The target is DNA topoisomerase IV from Hyphomicrobiales, possibly just one domain of it.

Target sequence: MTALVTESRFDNPDRAYNAIIDAHRDLDDAASAYFNAKLVLILANHIGDQTVLEQALQLAASDSE

Starting antibody Fv, with heavy (HC) and light (LC) chains each numbered sequentially: VH: QVQLVQSGAEVKKPGSSVKVSCKASGGTISRSPVSWVRQAPGQGLEWMGWIFQILGIINYAQKFQGRVIITADESSNTAYMELNSLKSEDTAVYYCAKEEEATNLLQAVLQGLRLEIWGQGTMVTVSS VL: DIVLTQTPLSLPVSLGDQASISCRSSQSLSNILGKNDLHWYLQKPGQSPKLLIYKVSNRYSGVPDRFSGSGSGTDFTLKISRVEAEDLGVYFCSQVDKTPTITFGAGTKLELK

Here is the predicted structure of the unmutated complex.
Amino acid sequence: MTALVTESRFDNPDRAYNAIIDAHRDLDDAASAYFNAKLVLILANHIGDQTVLEQALQLAASDSE
Amino acid sequence: QVQLVQSGAEVKKPGSSVKVSCKASGGTISRSPVSWVRQAPGQGLEWMGWIFQILGIINYAQKFQGRVIITADESSNTAYMELNSLKSEDTAVYYCAKEEEATNLLQAVLQGLRLEIWGQGTMVTVSS
Amino acid sequence: DIVLTQTPLSLPVSLGDQASISCRSSQSLSNILGKNDLHWYLQKPGQSPKLLIYKVSNRYSGVPDRFSGSGSGTDFTLKISRVEAEDLGVYFCSQVDKTPTITFGAGTKLELK
């Protein structure tokens, strides 16, 4: 059974978080939006699991304001 | 096969504006970036900006920021480039160009902003 | 602010010659995967530019195998193993940065002697 994991999976989650933040440092809004779209596709391909992807999309949409 | 067809040549006076259209057929205008590139007579290529309509983002080259407006209309499958406050050095052929839509996830991941499909060009002449 | 410098600006050839065109970038174009977003376009007289080579060495659909691209980092080369009449025109290199924005080289005119 494959399900989206929502618990922490990194030994050092601060390092992972900062790496993502730092990747945006010099990007304006347009560049950031393009970068994020590409990053999502790269990660989705690496995950390679339709059920997990759909659960992640549902979670992301539920936090929308 | 995707094709881009642009509006016809225009002659403009300095200080006026021009709006060039770029209609796609055999594909969509909204689901991949559309760039505008100009070429002054006898000169090289100069990128002006792109629009990625489905993501709601537009990026302008710094040289044209404040003078260029790039838009797209999904219902007519047409992109537009408007250049304001025209000067004689704006005399050029204006091209729209885009990449092909991805057909699978790996292609989408590996695509860059490369200009695979080009319109025929629109000559804009700015003279008094 | 990436600048692409093409050499030569004009390349006179005879049909059947090999041709070599250089594109040098002011900054390294390598990414984390060792791939470079450097592309080559050909503009034949009176026509729109056309994509020839993408990401340094990949031929676009319909491009003959006499065209090859190579290079990494700051130095890139387009080679034509045996020039044909349909190859005459202006060759532009381009790069795409992380913004993304596109920069073009000034062009190299491939013309008959």
């Amino acid at each position: 059974m494959t399900a989206l994991v929502t618990e922490s999976r990194f030994d050092n989650p601060d390092r992972a978080y900062n790496a993502i933040i730092d990747a945006h440092r010099d990007l304006d809004d347009a560049a950031s939006a393009y970068f994020n779209a590409k990053l999502v596709l790269i990660l989705a391909n690496h995950i390679g699991d339709q059920t997990v992807l759909e659960q992640a999309l549902q979670l992301a949409a539920s936090d929308s304001e | 096969q995707v094709q881009l067809v642009q509006s016809g040549a225009e002659v403009k006076k300095p200080g006026s504006s021009v709006k060039v259209s770029c209609k796609a057929s055999g594909g969509t205008i909204s689901r991949s970036p559309v760039s505008w590139v100009r070429q002054a007579p006898g000169q090289g290529l100069e990128w002006m900006g792109w629009i990625f309509q489905i993501l709601g983002i537009i990026n302008y080259a710094q040289k044209f920021q404040g003078r260029v407006i790039i838009t797209a209309d999904e219902s007519s499958n047409t992109a537009y480039m408007e250049l304001n406050s025209l000067k004689s050095e704006d005399t050029a052929v204006y091209y729209c160009a885009k990449e092909e839509e991805a057909t699978n996830l790996l292609q989408a991941v590996l695509q860059g902003l490369r200009l695979e499909i080009w319109g025929q060009g629109t000559m804009v002449t700015v003279s008094s | 602010d990436i600048v692409l410098t093409q050499t030569p600006l004009s390349l006179p050839v005879s049909l059947g010659d090999q041709a070599s065109i250089s594109c040098r970038s002011s900054q390294s174009l390598s990414n984390i995967l060792g791939k470079n977003d450097l592309h080559w376009y050909l503009q034949k007289p009176g026509q729109s530019p056309k994509l020839l080579i993408y990401k340094v060495s990949n031929r676009y659909s319909g491009v003959p195998d006499r065209f090859s691209g190579s290079g990494s980092g700051t130095d890139f080369t387009l080679k034509i193993s045996r020039v044909e009449a349909e190859d005459l025109g202006v060759y532009f290199c381009s790069q795409v940065d992380k913004t993304p924005t596109i920069t073009f080289g000034a062009g190299t005119k491939l013309e008959l002697k």

All structures and binding effects here come from computation, and none is measured.

Round 1 tries LC P100→R, replacing a CDR-L3 proline that rests against target Y34. The mutation is predicted to be neutral. The arginine keeps Y34 and reaches target A31, but its positive charge lies near target K38, which may cancel any gain. HC L106 and L110 also pick up target L41 and I42, respectively.

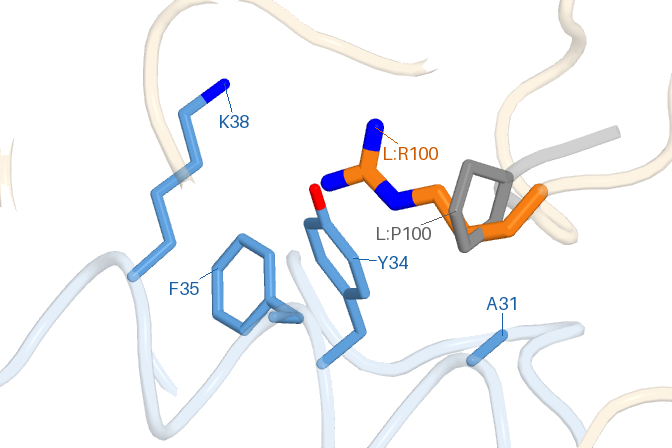
LC P100→R beside target A31, Y34, F35 and K38, with the old side chain gray, the new one orange and the target blue. Only one of the repeated predictions is pictured each time, with dashes for its possible hydrogen bonds; a bond that most other predictions lack is treated as absent in the text.

Round 2 pairs HC N59→T in CDR-H2 with LC K98→F in CDR-L3, where the old residues graze target A30 and A31, respectively. Predicted binding hardly changes. The pose shifts, with the threonine still skimming A30 and the phenylalanine brushing target L27 and K38. Both seem too peripheral to add much.

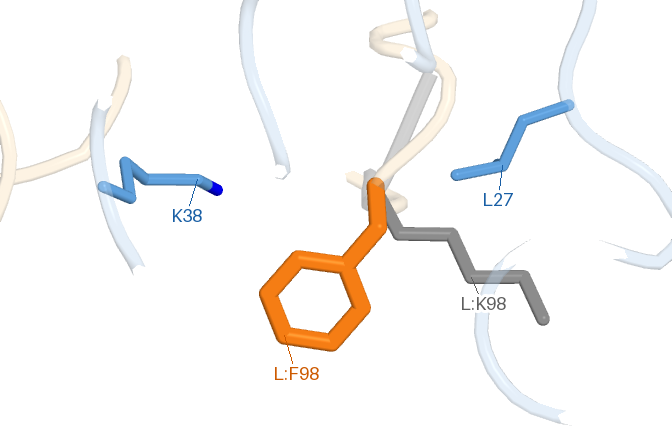
LC K98→F with target L27 and K38.

Round 3 makes HC I57→V and I58→K in CDR-H2. HC I57 lies across target A30, A33 and Y34, while HC I58 only brushes A30. The variant scores level with the parent sequence. In a shifted pose, the shorter valine gives up A30 but holds the rest, and the lysine stays marginal, so the main hydrophobic contact survives.

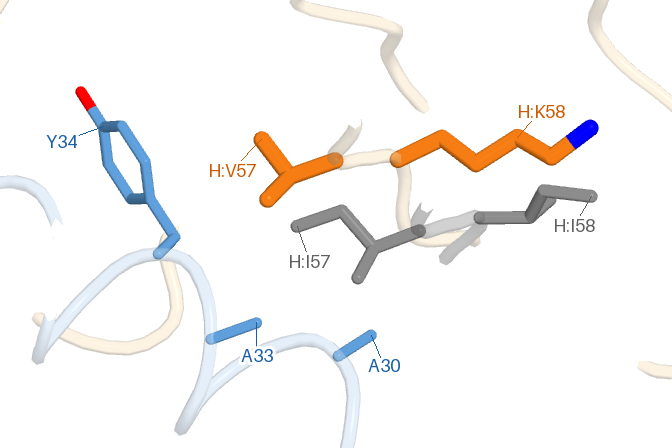
HC I57→V and I58→K with target A30, A33 and Y34.

Round 4 combines HC A108→S, at a CDR-H3 residue just touching target L41, with LC L38→F, at a CDR-L1 residue off the interface. The predicted effect is neutral. Neither new side chain makes steady contact, which probably explains the indifference.

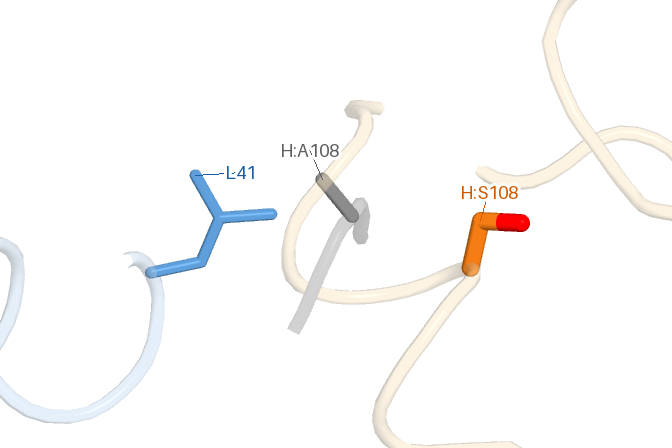
HC A108→S with target L41.

Round 5 brings HC I57→W, V109→F and Q111→E. HC I57 covers target A30, A33 and Y34. In CDR-H3, V109 sits on target L41 and I42, and Q111 grazes target K38. Together they are predicted to be deleterious. No reliable pose emerges. Large aromatics may crowd the helix where smaller aliphatics fit, though no single mutation can be blamed.

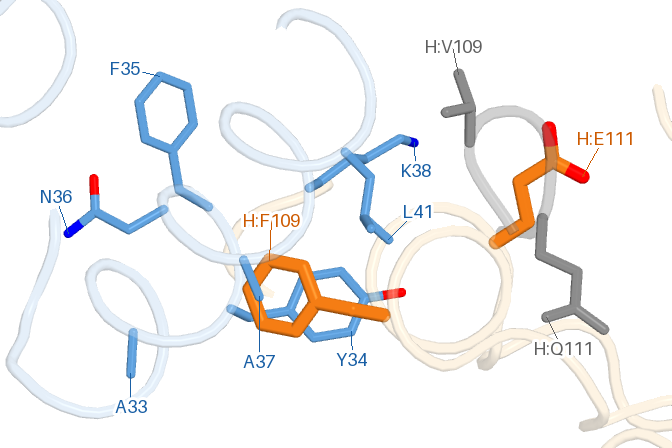
HC V109→F and Q111→E laid onto the earlier pose, with target Y34, K38, L41 and neighbors.

In round 6, HC P33→R changes a CDR-H1 residue with no steady contact, and HC V109→I enlarges the valine on target L41 and I42. Predicted binding stays about the same. The pose moves, the arginine packs and hydrogen-bonds with target Y34, and the isoleucine trades I42 for target K38. The contacts don't explain why the added hydrogen bond brings no net gain.

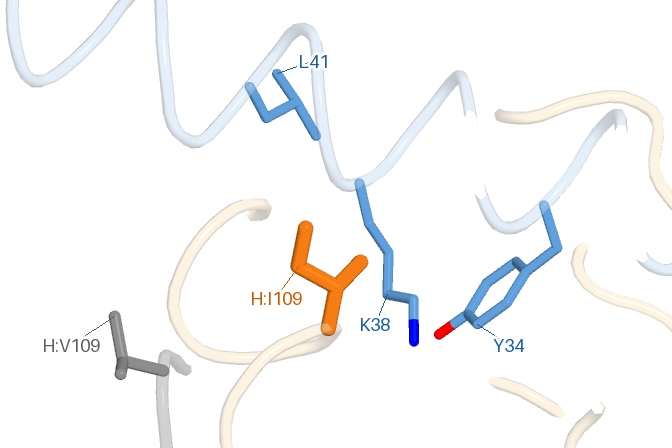
HC V109→I with target Y34, K38 and L41, the old binder laid onto the new pose.

Round 7 tests LC L38→F, T99→N and T101→K. Of the old residues, only LC T99 in CDR-L3 touches the target, lightly, at A30 and A31. Predicted binding is much stronger, and this becomes the parent sequence.

In the shifted pose, LC K101 forms a salt bridge with target D28, in the loop before the helix, and LC N99 settles against A31. LC F38 still makes no contact. HC L55, L106 and L110 gain packing on target Y34, L41 and I42, respectively, but they did so in several neutral rounds too. The charge pair is therefore the likeliest contributor, although it is not isolated.

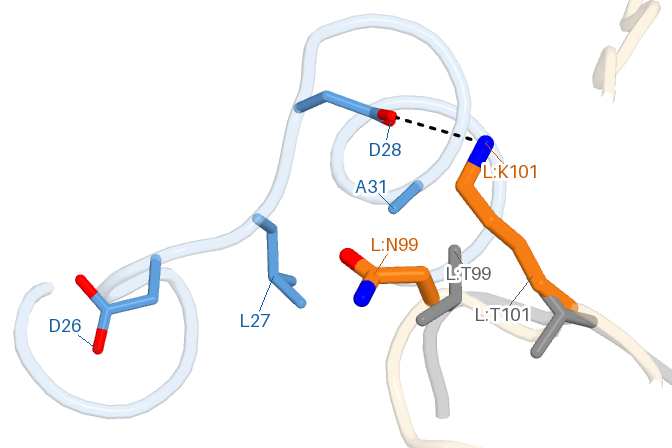
LC T99→N and T101→K with target D26, L27, D28 and A31.

Round 8 introduces HC I57→L, HC L110→Y and LC K98→Y. HC I57 contacts target A30, A33 and Y34, HC L110 contacts I42, and LC K98 now leans on L27. The variant scores far below the parent sequence. It has no dependable pose to inspect, so poor fit of the bulkier tyrosines or the rebranched leucine is only a guess.

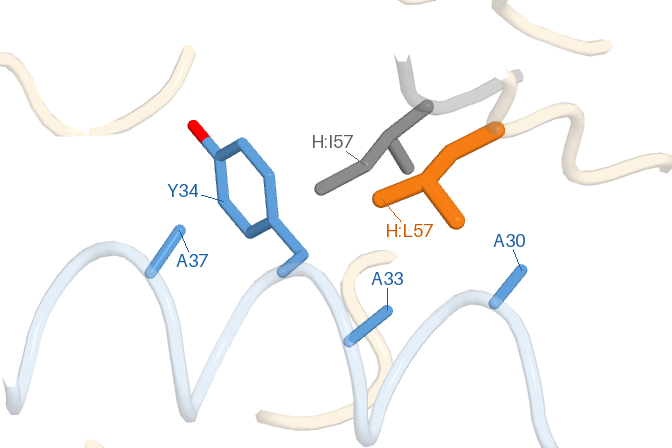
HC I57→L with target A30, A33, Y34 and A37.

Round 9 takes HC I57→L with HC L106→R and LC K98→E. HC I57 and LC K98 start as in round 8, and HC L106 in CDR-H3 nestles against target L41, I42 and N45. The set is predicted to be strongly deleterious.

The pose shifts and the arginine finds no steady partner. HC L57 loses target A30, and HC L55 and N59 lose packing too, while the glutamate stays on L27. New contacts from HC V109 and Q111 do not compensate. Putting a charge in place of a well-packed leucine is a plausible cause, but HC I57→L is common to both this round and the previous one.

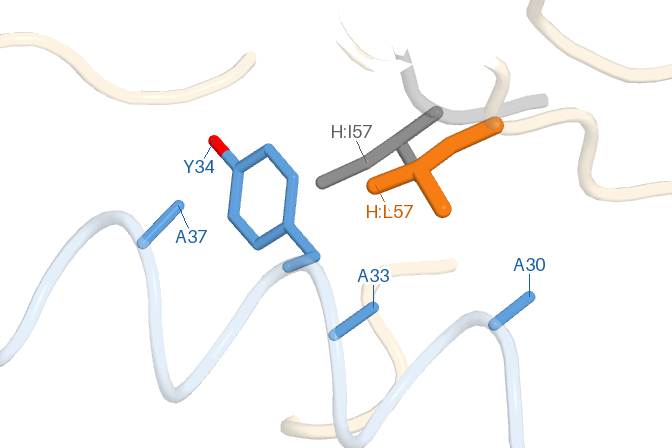
HC I57→L with target A30, A33, Y34 and A37.

Round 10 is HC E100→G alone, at a CDR-H3 position with no steady target contact. It is predicted to be beneficial and joins the parent sequence. The glycine touches nothing either, so contacts offer no explanation. Added loop freedom or the loss of a negative charge might matter.

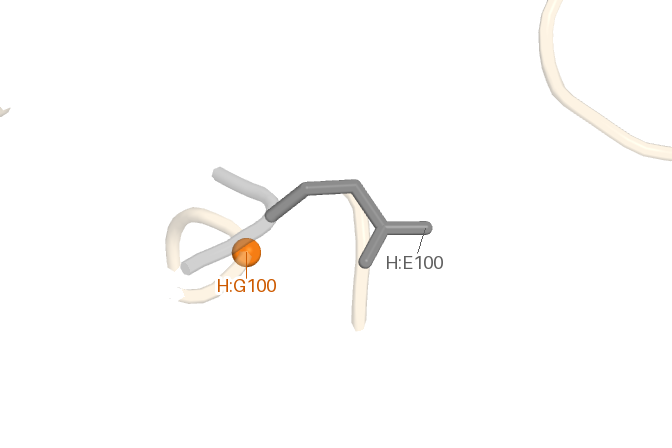
HC E100→G, with no target residue close enough to draw.

Round 11 makes LC K98→H and P100→V, where the lysine now only skims target L27 and the proline meets target Y34. The pair scores above the parent sequence, and both are carried forward.

The valine keeps Y34, and the histidine lightly touches target D26, L27 and A31. Between them, LC N99 now packs against target D28 and hydrogen-bonds to its backbone. Removing the proline's constraint may let CDR-L3 fit the target loop more closely.

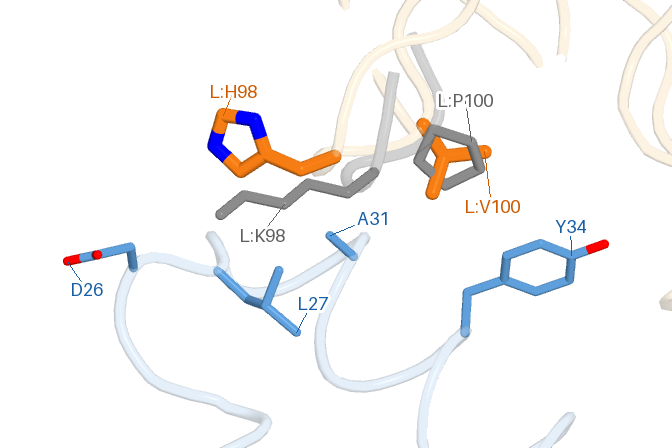
LC K98→H and P100→V with target D26, L27, A31 and Y34.

Round 12 changes CDR-H2 with HC F52→R and L55→I. Both old residues press on target Y34, and the leucine also reaches target A37. Predicted binding is far weaker. No pose can be trusted, but a charge and altered branching could each disturb the nonpolar cluster around the tyrosine.

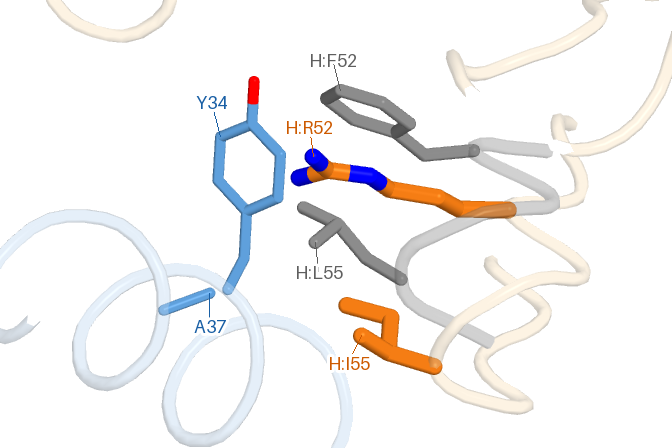
HC L55→I and F52→R with target Y34 and A37.

Round 13 tries HC F52→Y, adding a hydroxyl to the ring that contacts target Y34. This is predicted to be deleterious. The new ring still meets Y34, but HC L55 and V109 no longer do, even as LC V100 gains target A31. The hydroxyl may unsettle a closely fitted cluster.

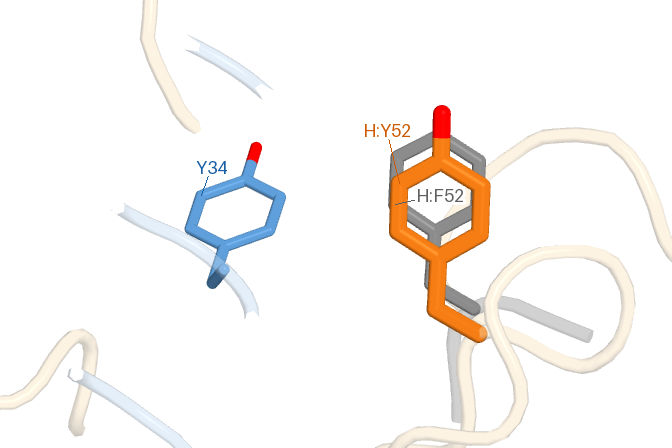
HC F52→Y with target Y34.

Round 14 is HC L105→I, at a CDR-H3 leucine lying on target L41. Predicted binding weakens. The isoleucine only grazes L41, suggesting that leucine's branching, farther from the backbone, provides the needed reach.

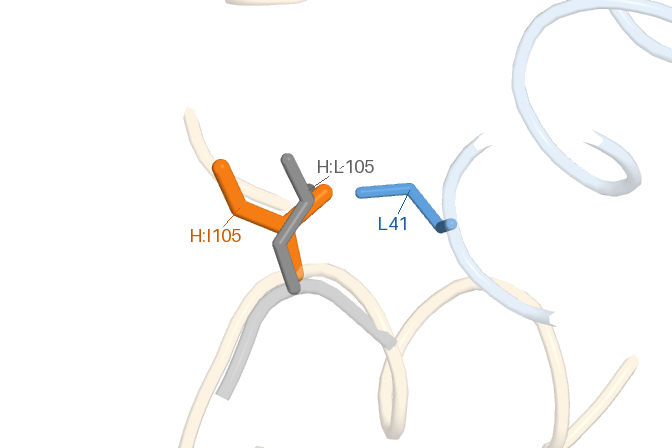
HC L105→I with target L41.

Round 15 combines HC P33→A, LC V56→A in CDR-L2, and the reversion LC H98→K. Only the histidine touches the target, faintly, at D26, L27 and A31. The result is predicted to be neutral. The alanines make no contact and the lysine rests on L27. This hints that round 11 owes more to the valine than to the histidine, without isolating it.

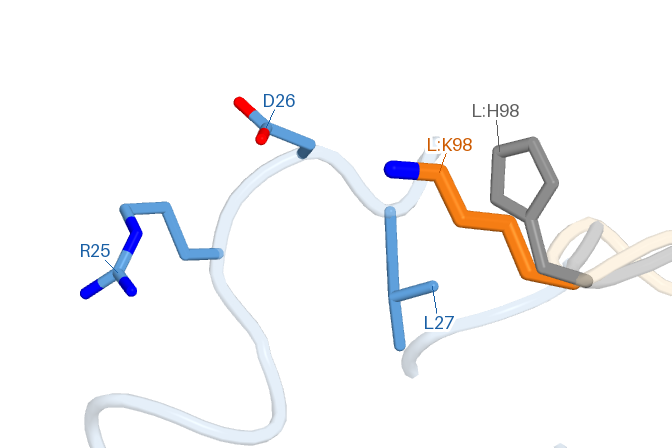
LC H98→K with target R25, D26 and L27.

Round 16 tests HC F52→L, replacing the aromatic ring against target Y34 with an aliphatic group. It scores below the parent sequence. The leucine keeps Y34, and HC P33 and LC V100 gain contacts, but HC L55 loses target Y34 and A37, and HC V109 loses Y34. As with tyrosine, the neighbors suffer, so phenylalanine's particular shape probably organizes this cluster.

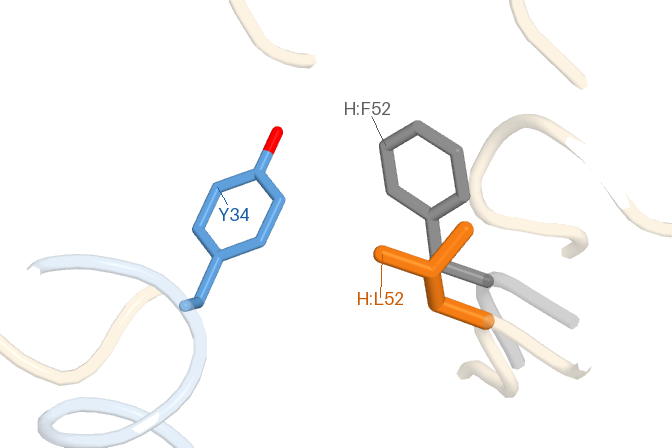
HC F52→L with target Y34.

Round 17 pairs HC V109→I with the reversion LC K101→T. The valine now contacts target Y34, K38 and L41, and the lysine forms the salt bridge to target D28. Predicted binding is much weaker.

The threonine loses the bridge, and both HC I109 and HC L55 lose Y34. Since HC V109→I was part of a neutral pair in round 6, the missing charge pair is the stronger suspect, though lost packing may contribute.

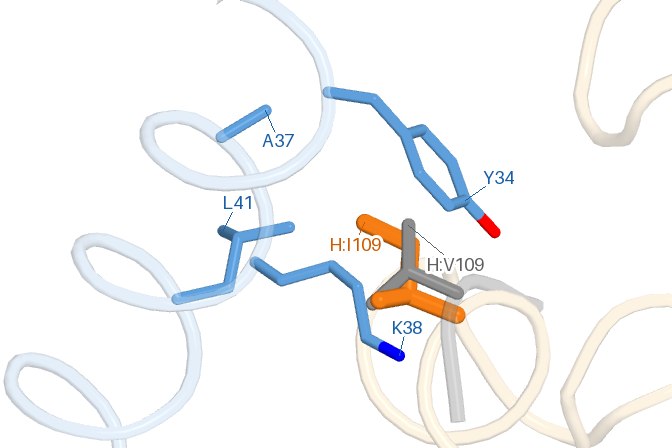
HC V109→I with target Y34, A37, K38 and L41.

Round 18 makes HC W50→M, I58→W and A108→L. HC W50 in CDR-H2 lies against target Y34, while HC I58 and A108 merely brush target A30 and Y34, respectively. The combination is predicted to be deleterious. The methionine and leucine make no steady contact, HC W58 stays marginal, and HC I57 loses A30. Losing the broad indole surface against Y34 is a likely cause.

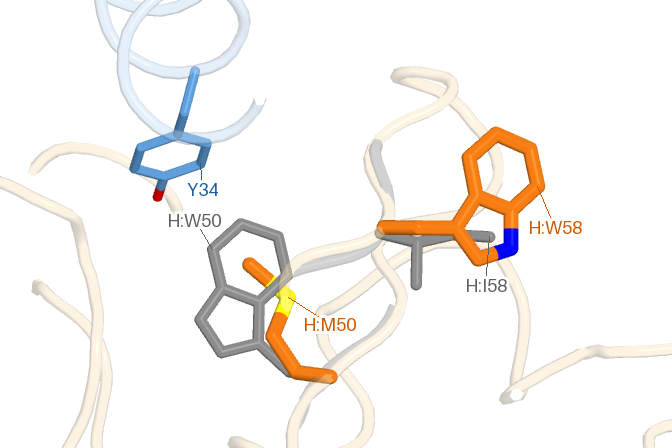
HC W50→M and I58→W with target Y34.

The best design overall comes from round 11 and carries HC E100→G with LC L38→F, K98→H, T99→N, P100→V and T101→K. Its predicted binding is much stronger than the start's, with a moderately confident modelled interface.

Final sequence: VH: QVQLVQSGAEVKKPGSSVKVSCKASGGTISRSPVSWVRQAPGQGLEWMGWIFQILGIINYAQKFQGRVIITADESSNTAYMELNSLKSEDTAVYYCAKEGEATNLLQAVLQGLRLEIWGQGTMVTVSS VL: DIVLTQTPLSLPVSLGDQASISCRSSQSLSNILGKNDFHWYLQKPGQSPKLLIYKVSNRYSGVPDRFSGSGSGTDFTLKISRVEAEDLGVYFCSQVDHNVKITFGAGTKLELK

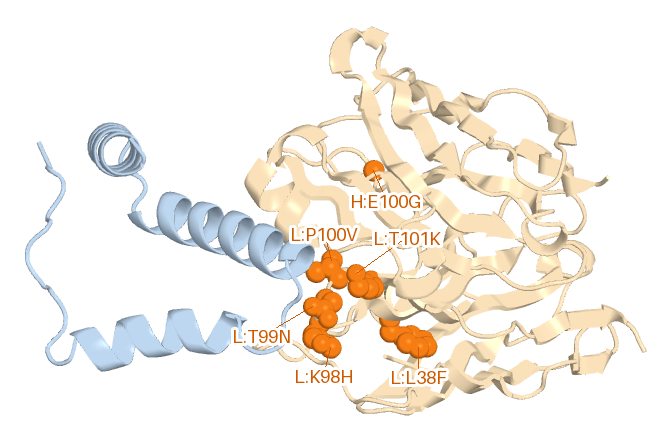
The final complex, with the target pale blue, the binder pale orange and the side chains that differ from the start as orange spheres.

For this target, the predictions favor closely fitted hydrophobic side chains along the helix. Target Y34 is the center, surrounded by aromatic HC W50 and F52 and aliphatic HC L55, HC I57, HC V109 and LC V100. Farther along, target L41, I42 and N45 suit the leucines at HC 105, 106 and 110. At the loop end, the predictions favor a positive LC K101 against target D28, with LC N99 hydrogen-bonding to that residue's backbone.

They disfavor even conservative swaps at HC F52 and L105. With less certainty, because the mutations came in groups, they also argue against charges in the hydrophobic patches, bulky aromatics at HC 57, 109 or 110, leucine at HC 57, and giving up HC W50 or the D28 salt bridge.